# Minibinder design against a Treponema electron transfer flavoprotein

The binder covered a largely helical surface of an electron transfer flavoprotein subunit alpha/FixB family protein from Treponema, where aromatic and aliphatic side chains lay among polar loop residues.

Target sequence: MADRSSSTVIPTVQSAGLTVFHPSLAGNPHTAAVVLAAGRGLKTTACFEKMLTLADALQGQVVGTRGAVDMGWIPASREVGLSGLRLAPRIYFALGVSGANFHTIGMYRSKLIVAVNIEENARIFYMADYCICAEAETVLDGLLAALPGRTFQGTDKIETFLLTQLQAYPFRYNPVRKNE

Starting binder, 64 residues: DDEEDEEAVFPLLKRLFGFDDDDLPFLLRNPEFVEVLFRRAAPRIGDDPEFRRAYESFRRLRAR

Backbone model:
Amino acid sequence: MADRSSSTVIPTVQSAGLTVFHPSLAGNPHTAAVVLAAGRGLKTTACFEKMLTLADALQGQVVGTRGAVDMGWIPASREVGLSGLRLAPRIYFALGVSGANFHTIGMYRSKLIVAVNIEENARIFYMADYCICAEAETVLDGLLAALPGRTFQGTDKIETFLLTQLQAYPFRYNPVRKNE
Amino acid sequence: DDEEDEEAVFPLLKRLFGFDDDDLPFLLRNPEFVEVLFRRAAPRIGDDPEFRRAYESFRRLRAR
């Protein structure tokens, strides 16, 4: 159940005349252990819908950049950055996010930052612990195909799933252990 | 000297992280954020002399 009052936030996406409910757009990003962030590098609404499917399976909440808001993918209330949400989830999974300073101020305190971007020099890679240099849709397709078909029992299992499956893709940098 | 230390830090931030002059007031108000940028970049490019000089200069500015 969402902790916020009823609002204009729409947890659904219109596709081919269907309205699809997504729990990952209905919850509270501030209390979520797993957050997936959409950036302009997703390129298409169809790709964004794959990210929503993954987010639901990972029991996460979806947020994004100003670019994702401008594409109509997420409501303005889910923009991360200087003027938006400031979050520190256990896992921040950024897909197609460039890492502009206005965005990264909103997420830099996250415990684990995983970034997927086709651009090997994307600025998000200086913030991320895991830097996957690949097409976001290719990574999403692989993750969706690898889902175990049952609910993950805790954030540790979600983290293990992500980090295991992402070994299949090119890393821009060697992964960095967190020294907290 | 603050001016000398700022001249070591800000060009590096622009080059590596894509900040511009409009971002400088924001960066000055958010030193913890800047320190995280340096800490996360260090394992990857920390041997670069410009990076090391910039990080040392940043620490001097912050120690005040």

All structures and effects came from comparing computed models, and none was measured. Every swap was made in the binder, starting from the best design so far.

## Round 1: Leu16→Phe + Phe26→Ile + Arg40→Tyr

With Leu16→Phe + Phe26→Ile + Arg40→Tyr, predicted binding went down, and no reliable pose emerged. Leu16, in the first helix, had grazed target Tyr126, while Phe26, in the second, had rested on target Leu82 and Ile105. Arg40, in the third, had formed a salt bridge with target Asp129, which tyrosine cannot do. No single swap could be blamed.

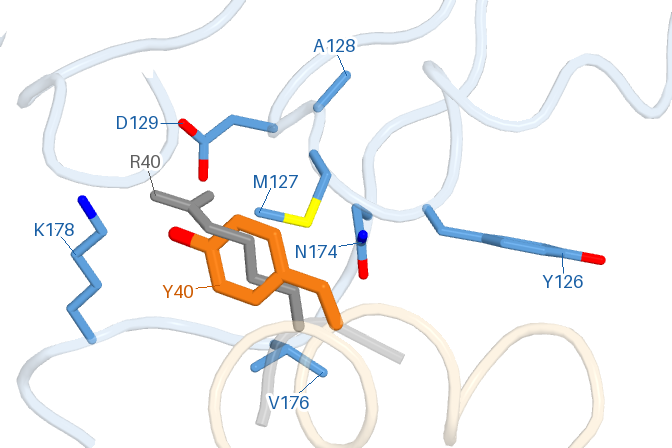
Arg40→Tyr near target Met127 and Asp129, with the old side chain gray, the new one orange and target residues blue. Here and below, any dashes link polar atoms that lie close in one sampled model; the description keeps to bonds found in a majority of the models.

## Round 2: Phe19→Thr

In simulations, the Phe19→Thr variant bound about as favorably as the starting design, which was retained. Phe19, in the loop after the first helix, had leaned on target Asn101, which threonine hardly reached. New contacts elsewhere, including binder Phe26 with target Phe102, may have compensated.

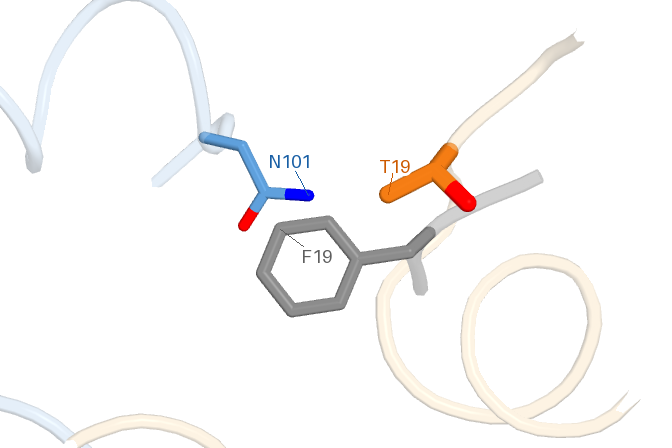
Phe19→Thr beside target Asn101.

## Round 3: Phe19→Leu

Were the binder to take on Phe19→Leu, the predicted result would be a large loss of binding. The variant had no dependable pose to compare with phenylalanine's contact at target Asn101. Since the smaller threonine had been tolerated, lost bulk alone could not explain this.

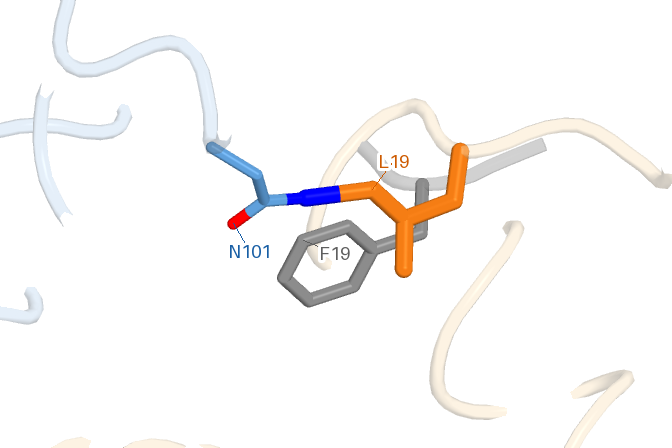
Phe19→Leu beside target Asn101.

## Round 4: Arg44→Lys

For the Arg44→Lys variant, predicted binding improved, and it became the best design so far. Arg44, in the third helix, had hydrogen-bonded to the backbone of target Phe125 and Ala128 and touched Tyr173. Lysine kept the Ala128 bond and lay against both Tyr126 and Tyr173, perhaps because its slimmer tip fitted better among the rings. Binder residues 19, 23 and 26 also gained contact with target Phe102.

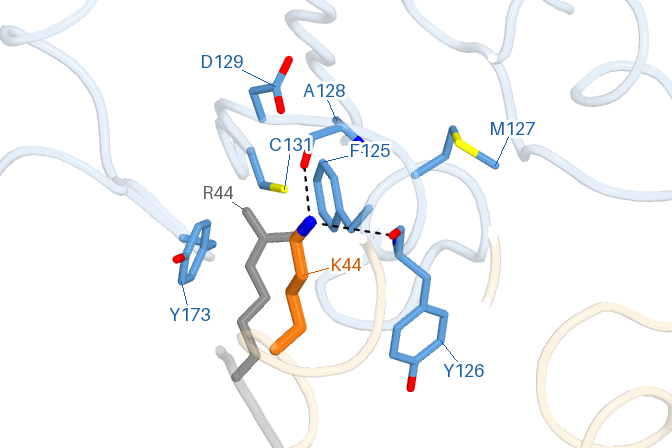
Arg44→Lys among target Phe125, Tyr126, Ala128 and Tyr173.

## Round 5: Glu7→Arg + Phe17→Tyr + Lys44→Arg

With Glu7→Arg + Phe17→Tyr + Lys44→Arg, binding was predicted to be poorer. In the first helix, position 7 made no lasting target contact, and either ring at 17 met target Tyr126. Arg44 touched target Phe125 and Tyr126 but lacked lysine's Ala128 bond and Tyr173 contact. This agreed with round 4, although the swaps were not separated.

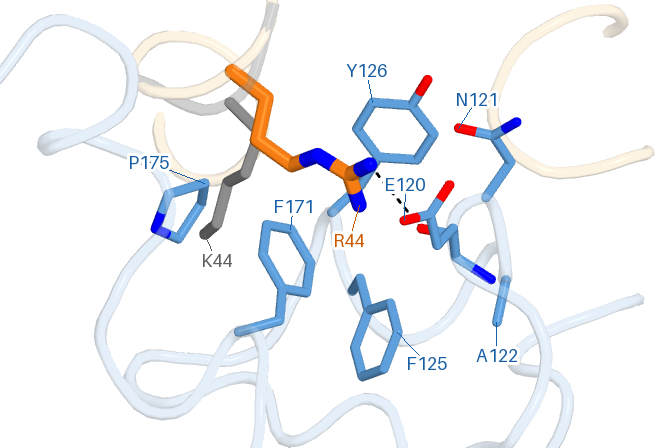
Lys44→Arg near target Phe125 and Tyr126.

## Round 6: Leu16→Ile + Ala41→His + Lys44→Tyr

Carrying Leu16→Ile + Ala41→His + Lys44→Tyr, the modelled complex appeared far less stable, and the pose shifted. Position 16 moved from target Tyr126 to Val176. In the third helix, His41 hydrogen-bonded to target Tyr173 but lacked alanine's backbone bond to Tyr126, and Tyr44 kept only the Tyr173 contact. The two new rings may have crowded this aromatic patch.

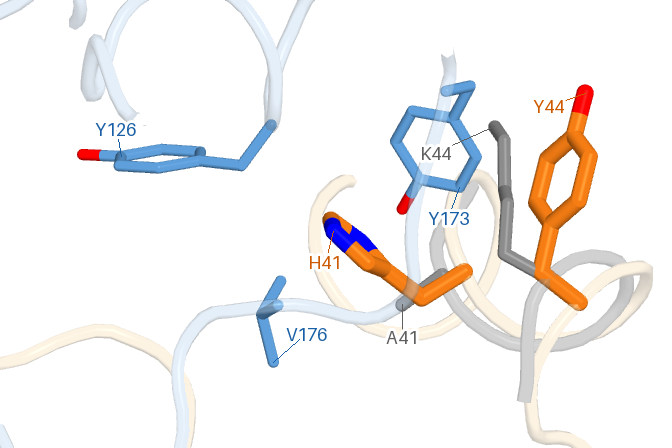
Lys44→Tyr and Ala41→His near target Tyr126, Tyr173 and Val176, with the old binder laid onto the new pose.

## Round 7: Lys44→Thr

Lys44→Thr sent predicted binding sharply down and left the pose uncertain. Threonine was probably too short to lie along target Tyr126 and Tyr173 and reach the Ala128 backbone as lysine had.

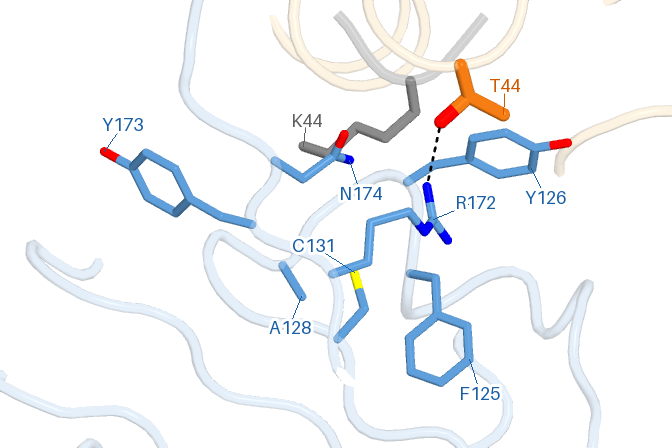
Lys44→Thr near target Tyr126, Ala128 and Tyr173.

## Round 8: Glu56→Ala

The Glu56→Ala variant was computed to bind about as favorably as the best design so far and was not adopted. Neither side chain at this fourth-helix position made lasting contact with the target.

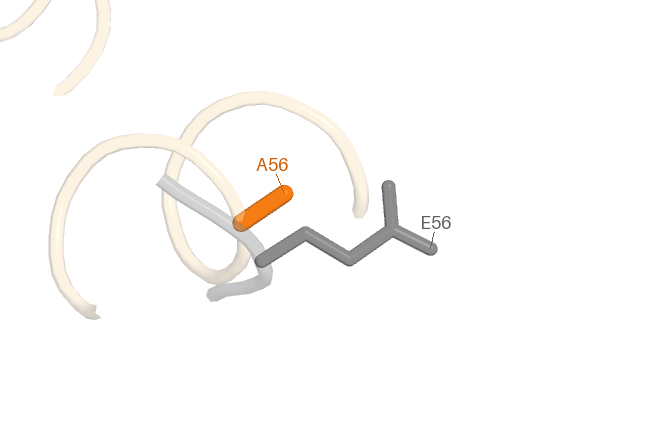
Glu56→Ala, with no target residue close enough to be drawn.

## Round 9: Glu32→Lys

Taking on Glu32→Lys brought a predicted loss of binding. Glu32, early in the third helix, had formed a salt bridge with target Arg109, whereas lysine only brushed Tyr108. The swap also put a positive charge near the arginine, where it may have been repelled.

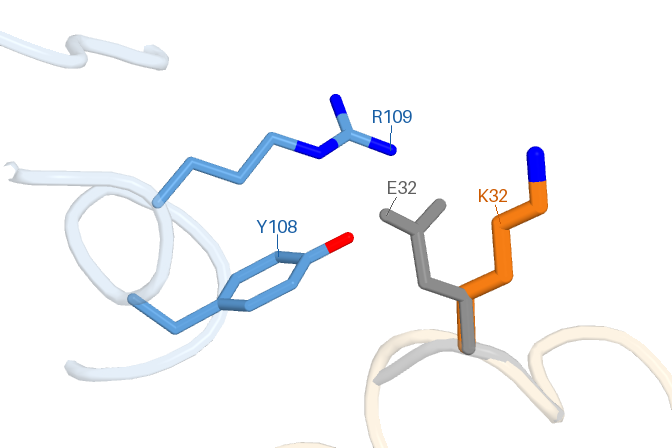
Glu32→Lys beside target Tyr108 and Arg109.

## Round 10: Arg40→Trp

For Arg40→Trp, modelled binding deteriorated severely, with no trustworthy pose. Arginine had lain against target Met127, hydrogen-bonded to the Ser110 backbone and paired with Asp129. A bulky, neutral ring could not replace that charge pairing, a weakness it shared with the tyrosine of round 1.

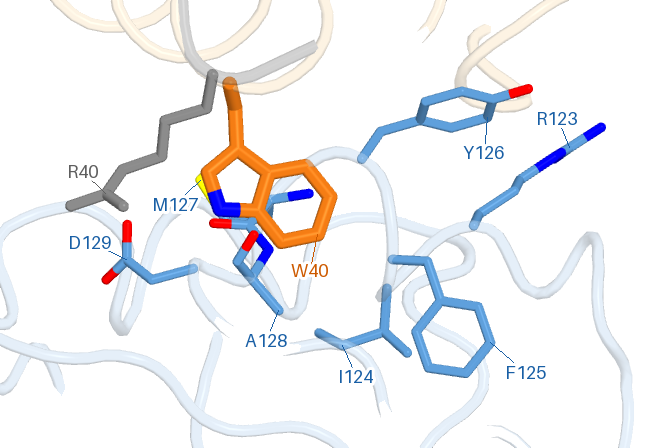
Arg40→Trp near target Met127 and Asp129, with the variant laid onto the earlier design's pose.

## Round 11: Phe33→Tyr

With Phe33→Tyr, binding was expected to be comparable, and phenylalanine stayed. Both rings at this third-helix position nestled against target Thr104, Ile105 and Tyr108. Tyrosine added a hydrogen bond to Thr104, which may only have repaid the cost of drawing its hydroxyl out of water.

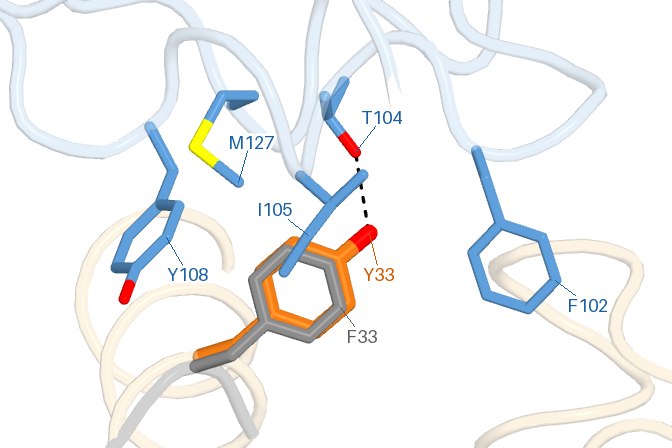
Phe33→Tyr against target Thr104, Ile105 and Tyr108.

## Round 12: Pro43→Phe

Carrying Pro43→Phe, the complex appeared less stable in the prediction. Proline, in the third helix, had sat against target Tyr173, while phenylalanine met Val176 instead. The compact proline ring possibly suited the space beside the tyrosine better.

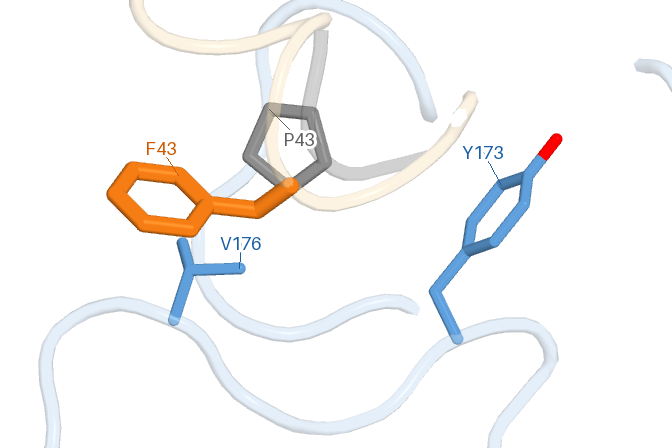
Pro43→Phe near target Tyr173 and Val176.

## Round 13: Asp23→Gln + Leu27→Ala + Arg40→Lys

Asp23→Gln + Leu27→Ala + Arg40→Lys raised predicted binding, and all three were carried forward. In the second helix, Gln23 kept aspartate's contact with target Phe102, and position 27 had no persistent target contact before or after. Lys40 lost the Ser110 bond but preserved the Met127 contact and Asp129 salt bridge. Binder Phe17 and Phe33 picked up contacts with target Asn101, and Asn30 with Ile105, while some others lapsed. The gain could not be assigned to one swap.

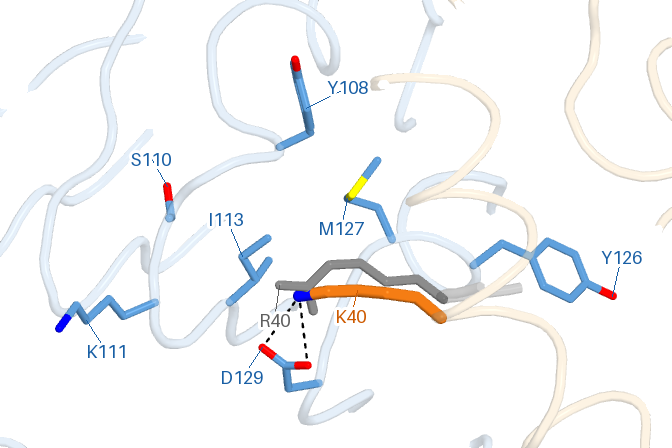
Arg40→Lys near target Ser110, Met127 and Asp129.

## Round 14: Glu32→Ser

In simulations, the Glu32→Ser variant bound about as well as the best design so far, and glutamate stayed. By now Glu32 only skimmed target Tyr108 and Arg109, as did serine, so there was no salt bridge to lose. Alongside round 9, this suggested that avoiding positive charge here might matter more than keeping the acid.

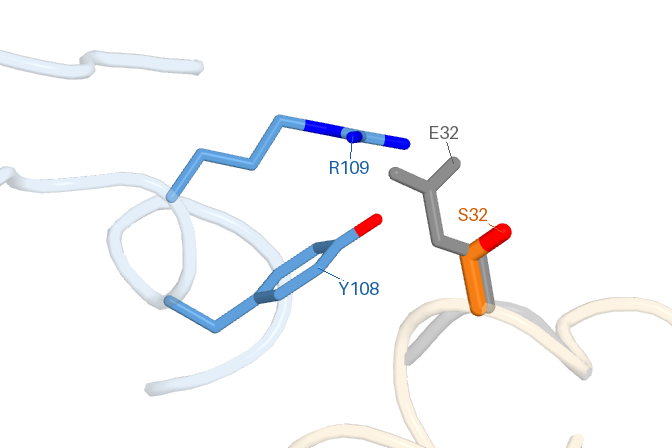
Glu32→Ser beside target Tyr108 and Arg109.

## Round 15: Ile45→Val

Adopting Ile45→Val gave a predicted improvement in binding, and the swap was kept. Isoleucine, in the third helix, had pressed against target Tyr126, which valine only just reached. Binder Pro43 regained the contact with target Tyr173 that it had lost in round 13, so the smaller side chain may have let the helix settle.

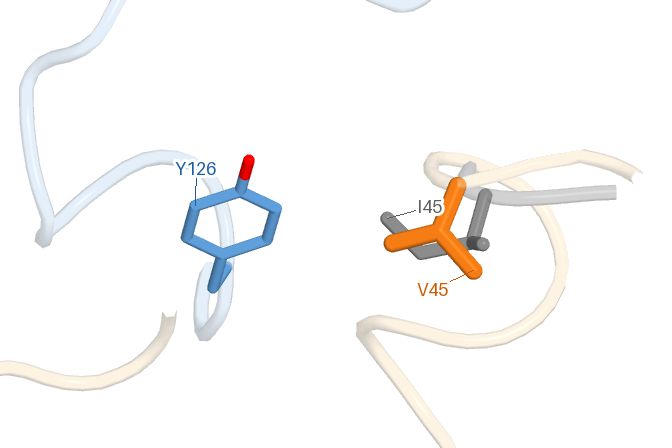
Ile45→Val beside target Tyr126.

## Round 16: Gln23→Ile

For Gln23→Ile, predicted binding deteriorated greatly. Glutamine had hydrogen-bonded to target Asn101 and touched Phe102. Isoleucine touched both, but its nonpolar side chain could not make that bond. Binder Phe26 also lost target Phe102, and Phe33 lost Asn101, suggesting that a polar residue at 23 helped seat those rings.

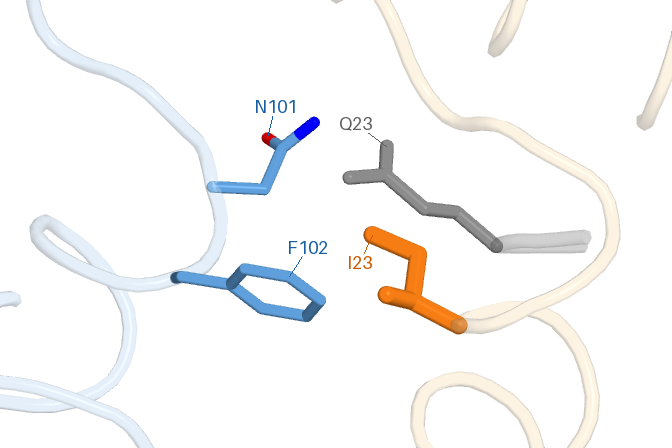
Gln23→Ile against target Asn101 and Phe102.

## Round 17: Phe19→Leu

When Phe19→Leu was made in this later background, binding was again predicted to be much poorer. Leucine met target Phe102 instead of Asn101. Binder Pro43 lost target Tyr173, though Lys44 gained a bond to the Tyr126 backbone. These contacts did not explain why leucine fared so much worse than threonine had.

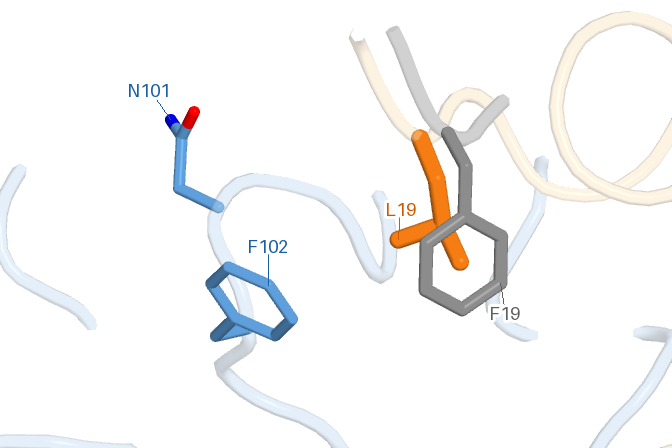
Phe19→Leu near target Asn101 and Phe102.

## Round 18: Phe33→Glu

Carrying Phe33→Glu, the modelled complex appeared far less stable and had no reliable pose. Phenylalanine had filled a site lined by target Asn101, Thr104, Ile105, Tyr108 and Met127. Glutamate probably cost that broad contact while placing a charge in largely nonpolar surroundings.

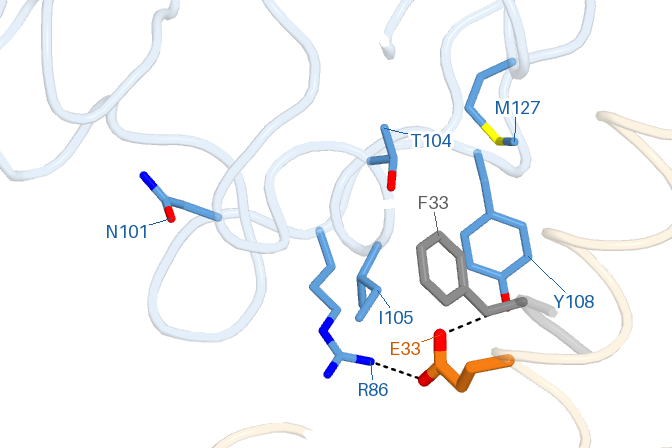
Phe33→Glu among target Asn101, Thr104, Ile105, Tyr108 and Met127.

## The final design

The best design overall came from round 15 and carried Asp23→Gln + Leu27→Ala + Arg40→Lys + Arg44→Lys + Ile45→Val. It was predicted to bind far better than the start, with a confidently modelled interface.

Final binder: DDEEDEEAVFPLLKRLFGFDDDQLPFALRNPEFVEVLFRKAAPKVGDDPEFRRAYESFRRLRAR

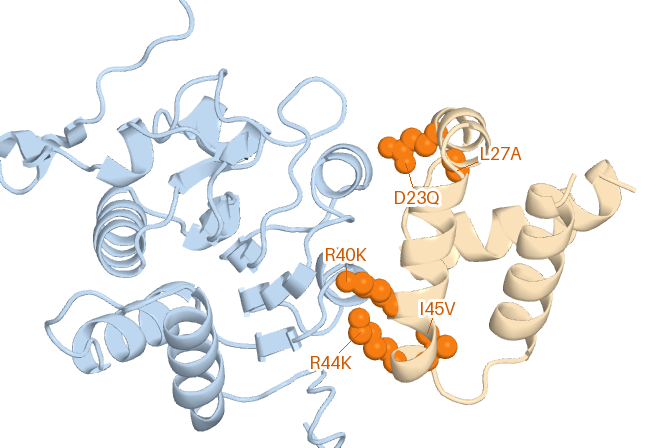
The whole final complex, with the target pale blue, the binder pale orange and side chains that differ from the start as orange spheres.

## What this target wants from a binder

The predictions favored an aromatic ring, phenylalanine or tyrosine, at binder position 33, against target Thr104, Ile105 and Tyr108. In the final model, binder Phe26, Val36 and Leu37 extended this nonpolar contact from target Leu82 to Met127, although none was tested alone.

They also favored long, positive side chains at two binder positions: lysine or arginine at 40 to pair with target Asp129, and preferably lysine at 44 to lie against target Tyr126 and Tyr173 and bond to the nearby backbone. Beside these, compact Pro43 and Val45 did better than the larger residues tried. Near target Asn101, the models favored a hydrogen-bonding residue such as glutamine at binder position 23, and accepted phenylalanine or threonine at 19.

The binder substitutions predicted to be worth avoiding were leucine at 19, isoleucine at 23, a positive charge at 32, an acid at 33, a bulky ring at 40 or 43, and a short side chain at 44.